# Fitting a minibinder to a PadR family regulator

Let us begin with a tyrosine. It stood on one of the target's helices, a large aromatic ring in a stretch otherwise rich in glycine, with a proline one turn away. The target was a bacterial transcriptional regulator of the PadR family, and its partner was a helical minibinder of 87 residues.

The target sequence: MPKKKTEQGPLTPAVLHILLALSTGERHGYGIMKQVEADSQGKTKMGPGTLYGSMGRMMEAGLIRESDKRVDPGMDDERRIYYELTGAGRAALEAELQRYRGVVAVAEGRTAYGH

The starting binder: NELEDEEEKYDAVGYATRLLMKKPNLSDKQKVKAVLTLRKYSDPDTVKNYIEAYGYEEIKEGVRQVLENERDNYSEEEIEFLESILQ

Folding the sequences together gives this model.
Amino acid sequence: MPKKKTEQGPLTPAVLHILLALSTGERHGYGIMKQVEADSQGKTKMGPGTLYGSMGRMMEAGLIRESDKRVDPGMDDERRIYYELTGAGRAALEAELQRYRGVVAVAEGRTAYGH
Amino acid sequence: NELEDEEEKYDAVGYATRLLMKKPNLSDKQKVKAVLTLRKYSDPDTVKNYIEAYGYEEIKEGVRQVLENERDNYSEEEIEFLESILQ
């Protein structure tokens, strides 16, 4: 019986890209959207509703949180919100990257033996 | 300019989303402002699902209070949408 890929719990593309966007430090929502767009070579551009909906679920899952490290004095009444990875978010990103590395290693090993 | 407008849109939706998730002590008027901000950038069904997913009873109560006390401050379109949230 083939193994189900869903049993391994892979990240959705949106979650993966948001974690990647935050892997180098905190960003506000527009900054996350721009980094996701850049990292996907323009193939993924998240509108505000989709972005914040995904991030809301990620915060409830404990993968990201609001950062306390920045204060934006130009927006005191509507404070600009910055986000960062939690420890769990970093672990989830690393686990997903290790999964991909494993798949690539299998494929490359077969190419090497096929010669 | 267009770039500042786009960044402000993300900031506004982010602020509104934070209100819905954290539910700080805000006035009923501020709660309605958050909901209407989301509606500006999302279709009605998306906003309703968003509100329902985050345990929205305090937001609905704020909407109810505003519709009872400050109805004249809002457009017919806004009122129709706000009433649909209470259903």

Every structure and every effect on binding that follows was computed, and none was measured.

Our tyrosine was target Tyr52. The binder's first helix lay across it, running from target Tyr30 at one end toward target Met59 and Glu66 at the other. Each candidate carried several swaps in the binder and was compared with the parent sequence, meaning the best design up to that point.

## Along the first helix

With Lys9 to Phe, Met21 to Phe and Tyr50 to Arg, predicted affinity fell steeply. In the parent, these positions had rested on target Pro48, Met59 and Gly53, respectively. The candidate could not be placed reliably on the target, so we could not see which swap had done the harm.

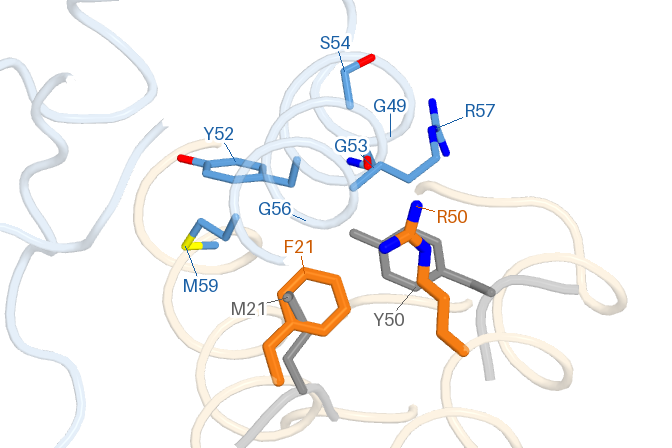
Tyr50 to Arg and Met21 to Phe near target Tyr52, Gly53 and Met59, with old side chains gray, new ones orange and target residues blue. Dashes in these pictures mark polar contacts in a single prediction; the text goes by what most predictions agree on, which may be fewer bonds.

One would expect the next candidate, with Leu3 to Glu, Tyr15 to Arg and Asn73 to Lys, to bind more tightly. Glu3 settled against target Tyr30, which leucine had only grazed. Arg15 touched target Glu78 more lightly than tyrosine had, though its positive charge may have suited that acidic neighbor. Position 73 made no lasting contact with either side chain. Binder Tyr10 also picked up target Gly29, and all three swaps entered the parent sequence.

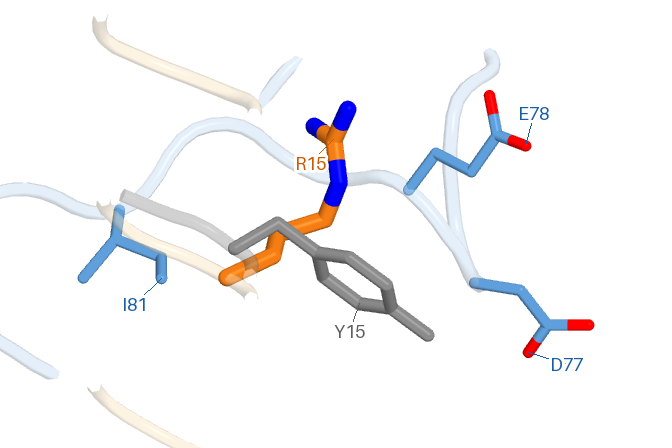
Tyr15 to Arg beside target Asp77, Glu78 and Ile81.

## Around target Tyr30 and Tyr52

Bearing Tyr10 to Phe, Asp11 to Phe and Tyr54 to Phe, the binder was predicted to hold the target less strongly. Phe10 kept most of the packing among target Tyr30, Met33, Pro48, Leu51 and Tyr52, but had no hydroxyl to bond to the backbone of target Met46. Phe11 traded a salt bridge with target Arg80 for packing, and Phe54 let go of target Gly56. Any of these losses might have mattered.

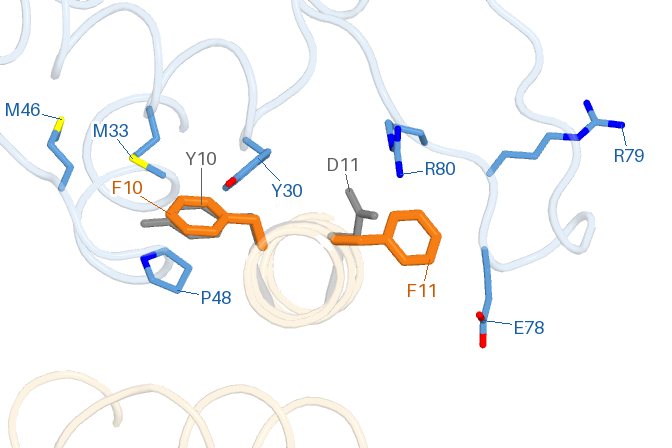
Tyr10 to Phe and Asp11 to Phe among target Tyr30, Met46, Pro48 and Arg80.

For Glu7 to Asp, Tyr10 to Arg and Arg18 to Tyr, the computed change in binding was a large decrease. Binder Glu7 had bonded to target His28 and Arg80, and binder Arg18 had paired with target Glu66. No dependable complex emerged. Putting a charge into the largely nonpolar pocket around position 10 was a plausible cause, but so was disturbing both salt bridges.

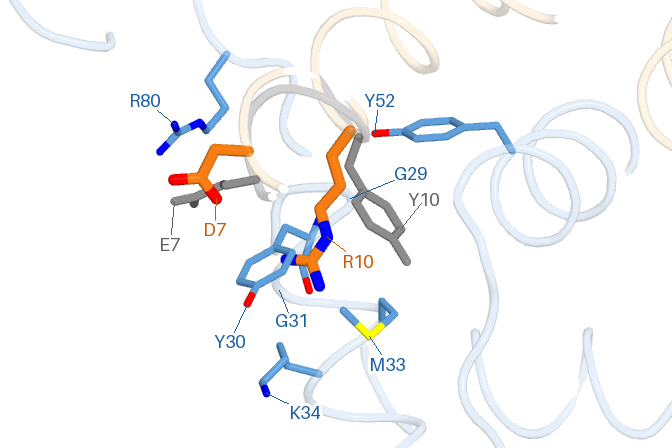
Tyr10 to Arg and Glu7 to Asp, laid onto the parent's pose near target Tyr30, Met33, Tyr52 and Arg80.

With Tyr10 to Phe, Val13 to Gln and Arg18 to Ile, modelled affinity dropped sharply. Valine had offered a nonpolar surface to target Pro48 and Tyr52, where a polar amide may have been less welcome, and isoleucine could not pair with target Glu66. These remained inferences, since the binder's position was uncertain.

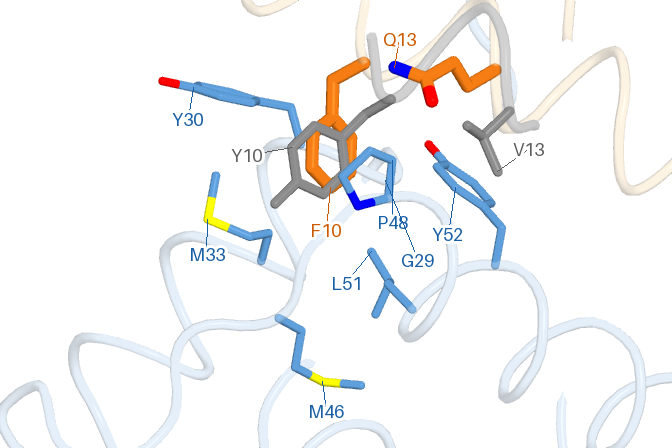
Tyr10 to Phe and Val13 to Gln near target Met46, Pro48 and Tyr52.

One would expect the candidate with Glu3 to Arg, Tyr10 to Phe and Ser42 to Thr to bind about as tightly as the parent, which stayed in place. Arg3 still leaned on target Tyr30, and Thr42 brushed target Gly49 as serine had. Phe10 lost the hydrogen bond to target Met46 but kept all its packing. This suggested that the ring mattered more than the hydroxyl, unless the other swaps had compensated.

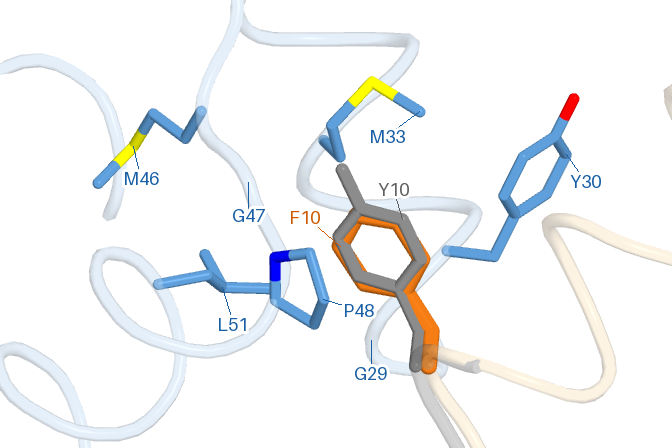
Tyr10 to Phe among target Gly29, Tyr30, Met33, Met46 and Leu51.

Carrying Glu3 to Tyr, Lys9 to Met and Tyr10 to Phe, the binder was modelled as binding less strongly. Met9 still lay on target Pro48, but Tyr3 only skimmed target Tyr30. This time Phe10 lost its packing against target Gly29 and Tyr52 along with the hydroxyl bond. How well the ring sat seemed to depend on the swaps around it.

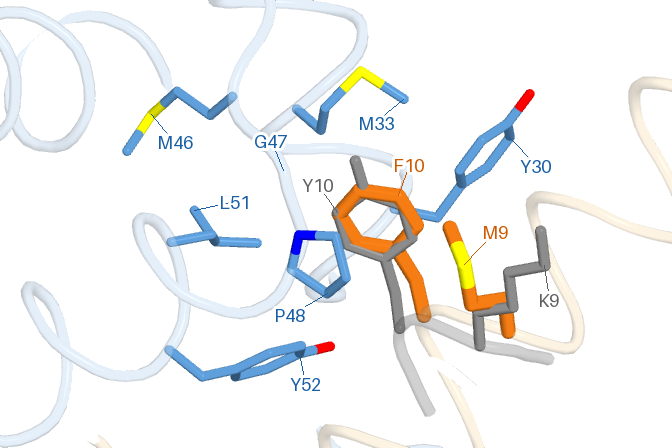
Tyr10 to Phe and Lys9 to Met near target Tyr30, Pro48 and Tyr52.

For Glu6 to Gln and Gly14 to Glu, the prediction was a decrease in binding. Gln6 stayed on target Tyr30. Glu14 reached where glycine hardly could, pressing on target Tyr52 and Ile81 and hydrogen bonding to target Tyr83. Yet binder Tyr10 lost its backbone hydrogen bond to target Tyr52. Perhaps the added bulk had nudged the helix out of its seat.

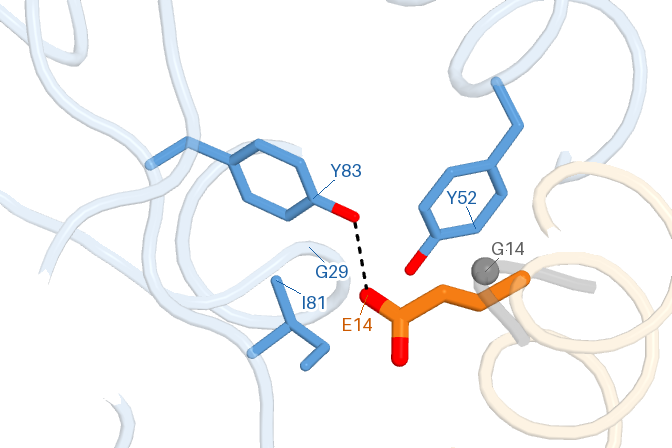
Gly14 to Glu beside target Tyr52, Ile81 and Tyr83.

With Lys9 to His, Asp11 to Ser and Val13 to Glu, computed affinity fell a long way, and no trustworthy arrangement was found. Serine gave up the charge that had paired with target Arg80, and histidine replaced a flexible chain on target Pro48. Glu13, like glutamine earlier, brought a polar group to a position facing target Pro48 and Tyr52, which made it a reasonable suspect.

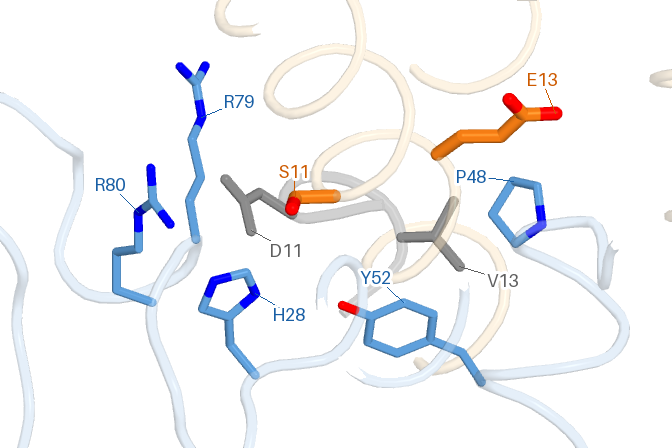
Val13 to Glu and Asp11 to Ser near target Pro48, Tyr52 and Arg80.

## The charged rim and the third helix

One would expect far weaker binding from Glu6 to Asp, Glu7 to Leu and Tyr54 to Val. Asp6 and Leu7 both still met target Tyr30, but leucine could make neither the hydrogen bond to target His28 nor the salt bridge to target Arg80. Val54 fell away from target Gly56. Binder Lys22 found a new salt bridge with target Glu66, apparently too little to make up for losses at both ends of the interface.

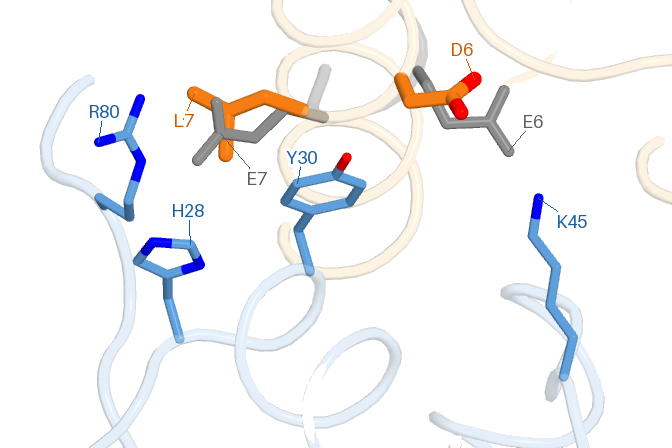
Glu7 to Leu and Glu6 to Asp near target His28, Tyr30, Lys45 and Arg80.

Bearing Glu6 to Ala, Arg18 to Tyr and Ser42 to Thr, the binder was predicted to bind much less strongly. Its placement was unreliable, but alanine offered little to target Tyr30, and tyrosine could not form the salt bridge to target Glu66. Thr42 had been tolerated earlier. Every candidate that replaced binder Arg18 fared very poorly, although that swap never came alone.

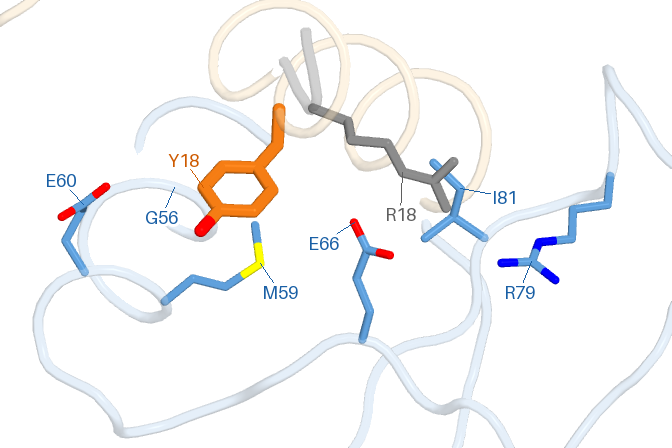
Arg18 to Tyr, laid onto the parent's pose near target Glu66, Arg79 and Ile81.

For Glu6 to Val, Tyr41 to Asn and Tyr50 to Glu, the modelled change was a large loss of binding, with no clear structure to inspect. Binder Glu6 had lain on target Tyr30, while Tyr41 had merely grazed target Pro48. Binder Tyr50, on the third helix, had covered target Gly49, Tyr52 and Gly53. Glycines leave a helix backbone exposed, and a flat ring probably suited that surface better than a carboxylate.

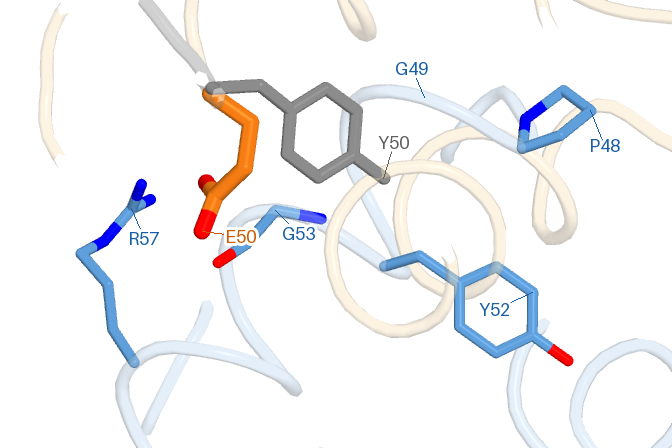
Tyr50 to Glu, laid onto the parent's pose near target Gly49, Tyr52 and Gly53.

## From target Pro48 to Glu66

With Val13 to Tyr and Ala53 to Gly, predicted affinity rose. Tyr13 kept valine's contacts with target Pro48 and Tyr52 and extended over target Gly49, while binder Tyr50 lost its packing on target Tyr52. Binder Gly53 just touched target Glu60, where alanine had made no steady contact. The broader ring was an appealing explanation, though it was not tested alone. Both swaps joined the parent sequence.

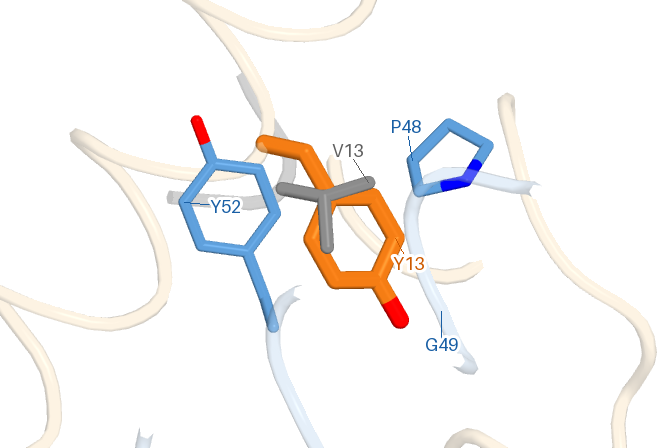
Val13 to Tyr against target Pro48, Gly49 and Tyr52.

One would expect Tyr13 to Phe together with Met21 to Arg to loosen binding. Phe13 touched the same target residues as tyrosine, and Arg21 kept the packing on target Met59 while adding a salt bridge to target Glu66. The contacts did not explain the decline.

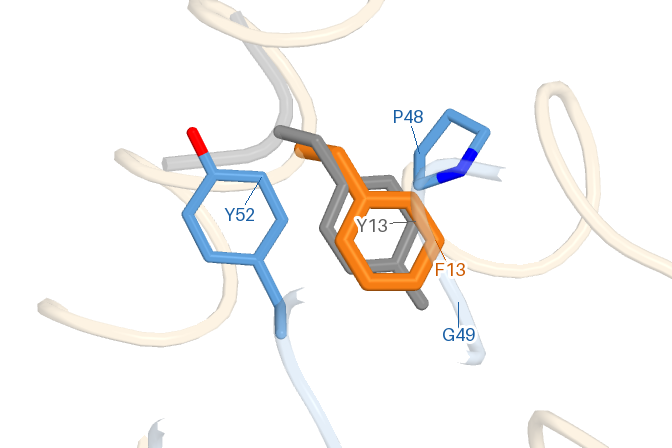
Tyr13 to Phe against target Pro48, Gly49 and Tyr52.

Given Asp11 to Thr, Met21 to Arg and Tyr56 to Ser, the binder was computed to bind more strongly. Arg21 again lay on target Met59 and paired with target Glu66, now with Tyr13 retained. Thr11 gave up the salt bridge to target Arg80, and binder Glu7 lost hold of target His28, so neither contact appeared essential. Binder position 56 had no steady partner before or after. All three swaps were carried forward, and the mixed showing of Arg21 meant that it could not take sole credit.

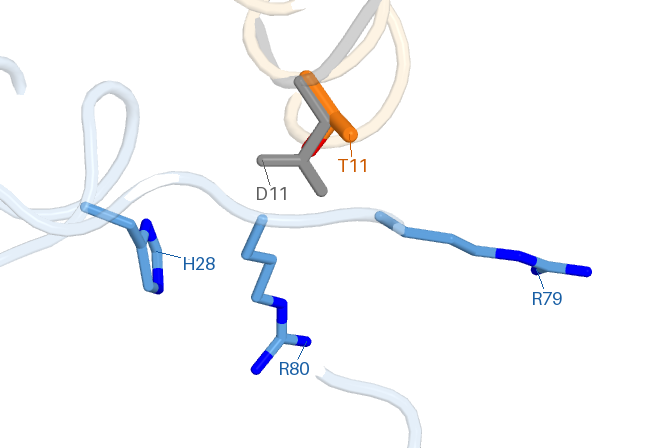
Asp11 to Thr near target His28, Arg79 and Arg80.

For Thr46 to Gly and Tyr50 to Phe, the predicted change was a steep decline in binding. Binder Thr46 had rested on target Gly49 and binder Tyr50 on target Gly53, and neither replacement kept a lasting contact. Glycine removed a side chain and may also have loosened the third helix, so the missing hydroxyl at position 50 was only one possible cause.

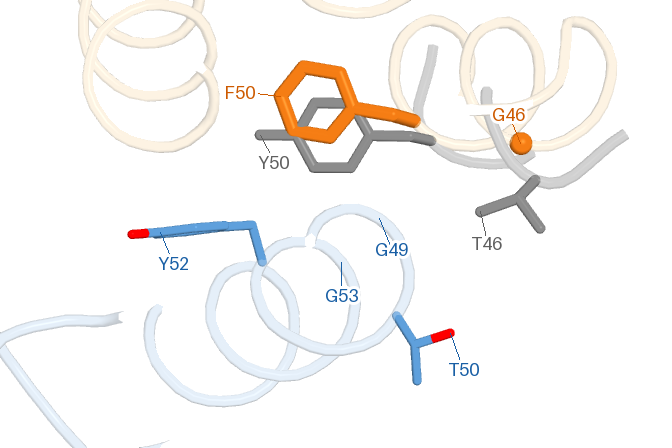
Tyr50 to Phe and Thr46 to Gly near target Gly49, Thr50, Tyr52 and Gly53.

## The whole interface

The best design was the candidate that introduced Asp11 to Thr, Met21 to Arg and Tyr56 to Ser. It had inherited Glu3, Tyr13, Arg15, Gly53 and Lys73 from earlier swaps. Its interface was modelled with confidence, and it was predicted to bind far better than the starting binder.

Its sequence was: NEEEDEEEKYTAYGRATRLLRKKPNLSDKQKVKAVLTLRKYSDPDTVKNYIEGYGSEEIKEGVRQVLENERDKYSEEEIEFLESILQ

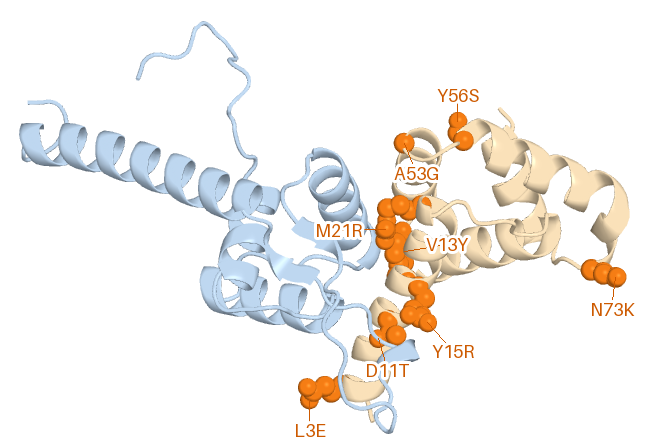
The final complex, with the target pale blue, the binder pale orange and side chains that differ from the start shown as orange spheres.

So what did this target want? At the center, the predictions favored aromatic rings on the binder's first helix: Tyr10 in the pocket between target Tyr30 and Tyr52, with phenylalanine tolerated in one setting, and Tyr13 over target Pro48, Gly49 and Tyr52.

On either side they favored long, charged side chains. Binder Glu3, Glu6 and Glu7 lay against target Tyr30, with Glu6 pairing with target Lys45 and Glu7 with target Arg80. Binder Arg18 and Arg21 converged on target Glu66, and Arg15 bonded to the backbone of target Glu78. Alongside, binder Thr46, Tyr50 and Tyr54 covered target Gly49, Gly53 and Gly56, with Tyr54 also hydrogen bonding to the target's backbone.

The predictions went against candidates with a charge at binder position 10, glutamine or glutamate at 13, or glutamate in place of Gly14, and against those that replaced Glu6, Glu7, Arg18, Tyr50 or Tyr54. Because the swaps always came in groups, these were leanings to test one at a time.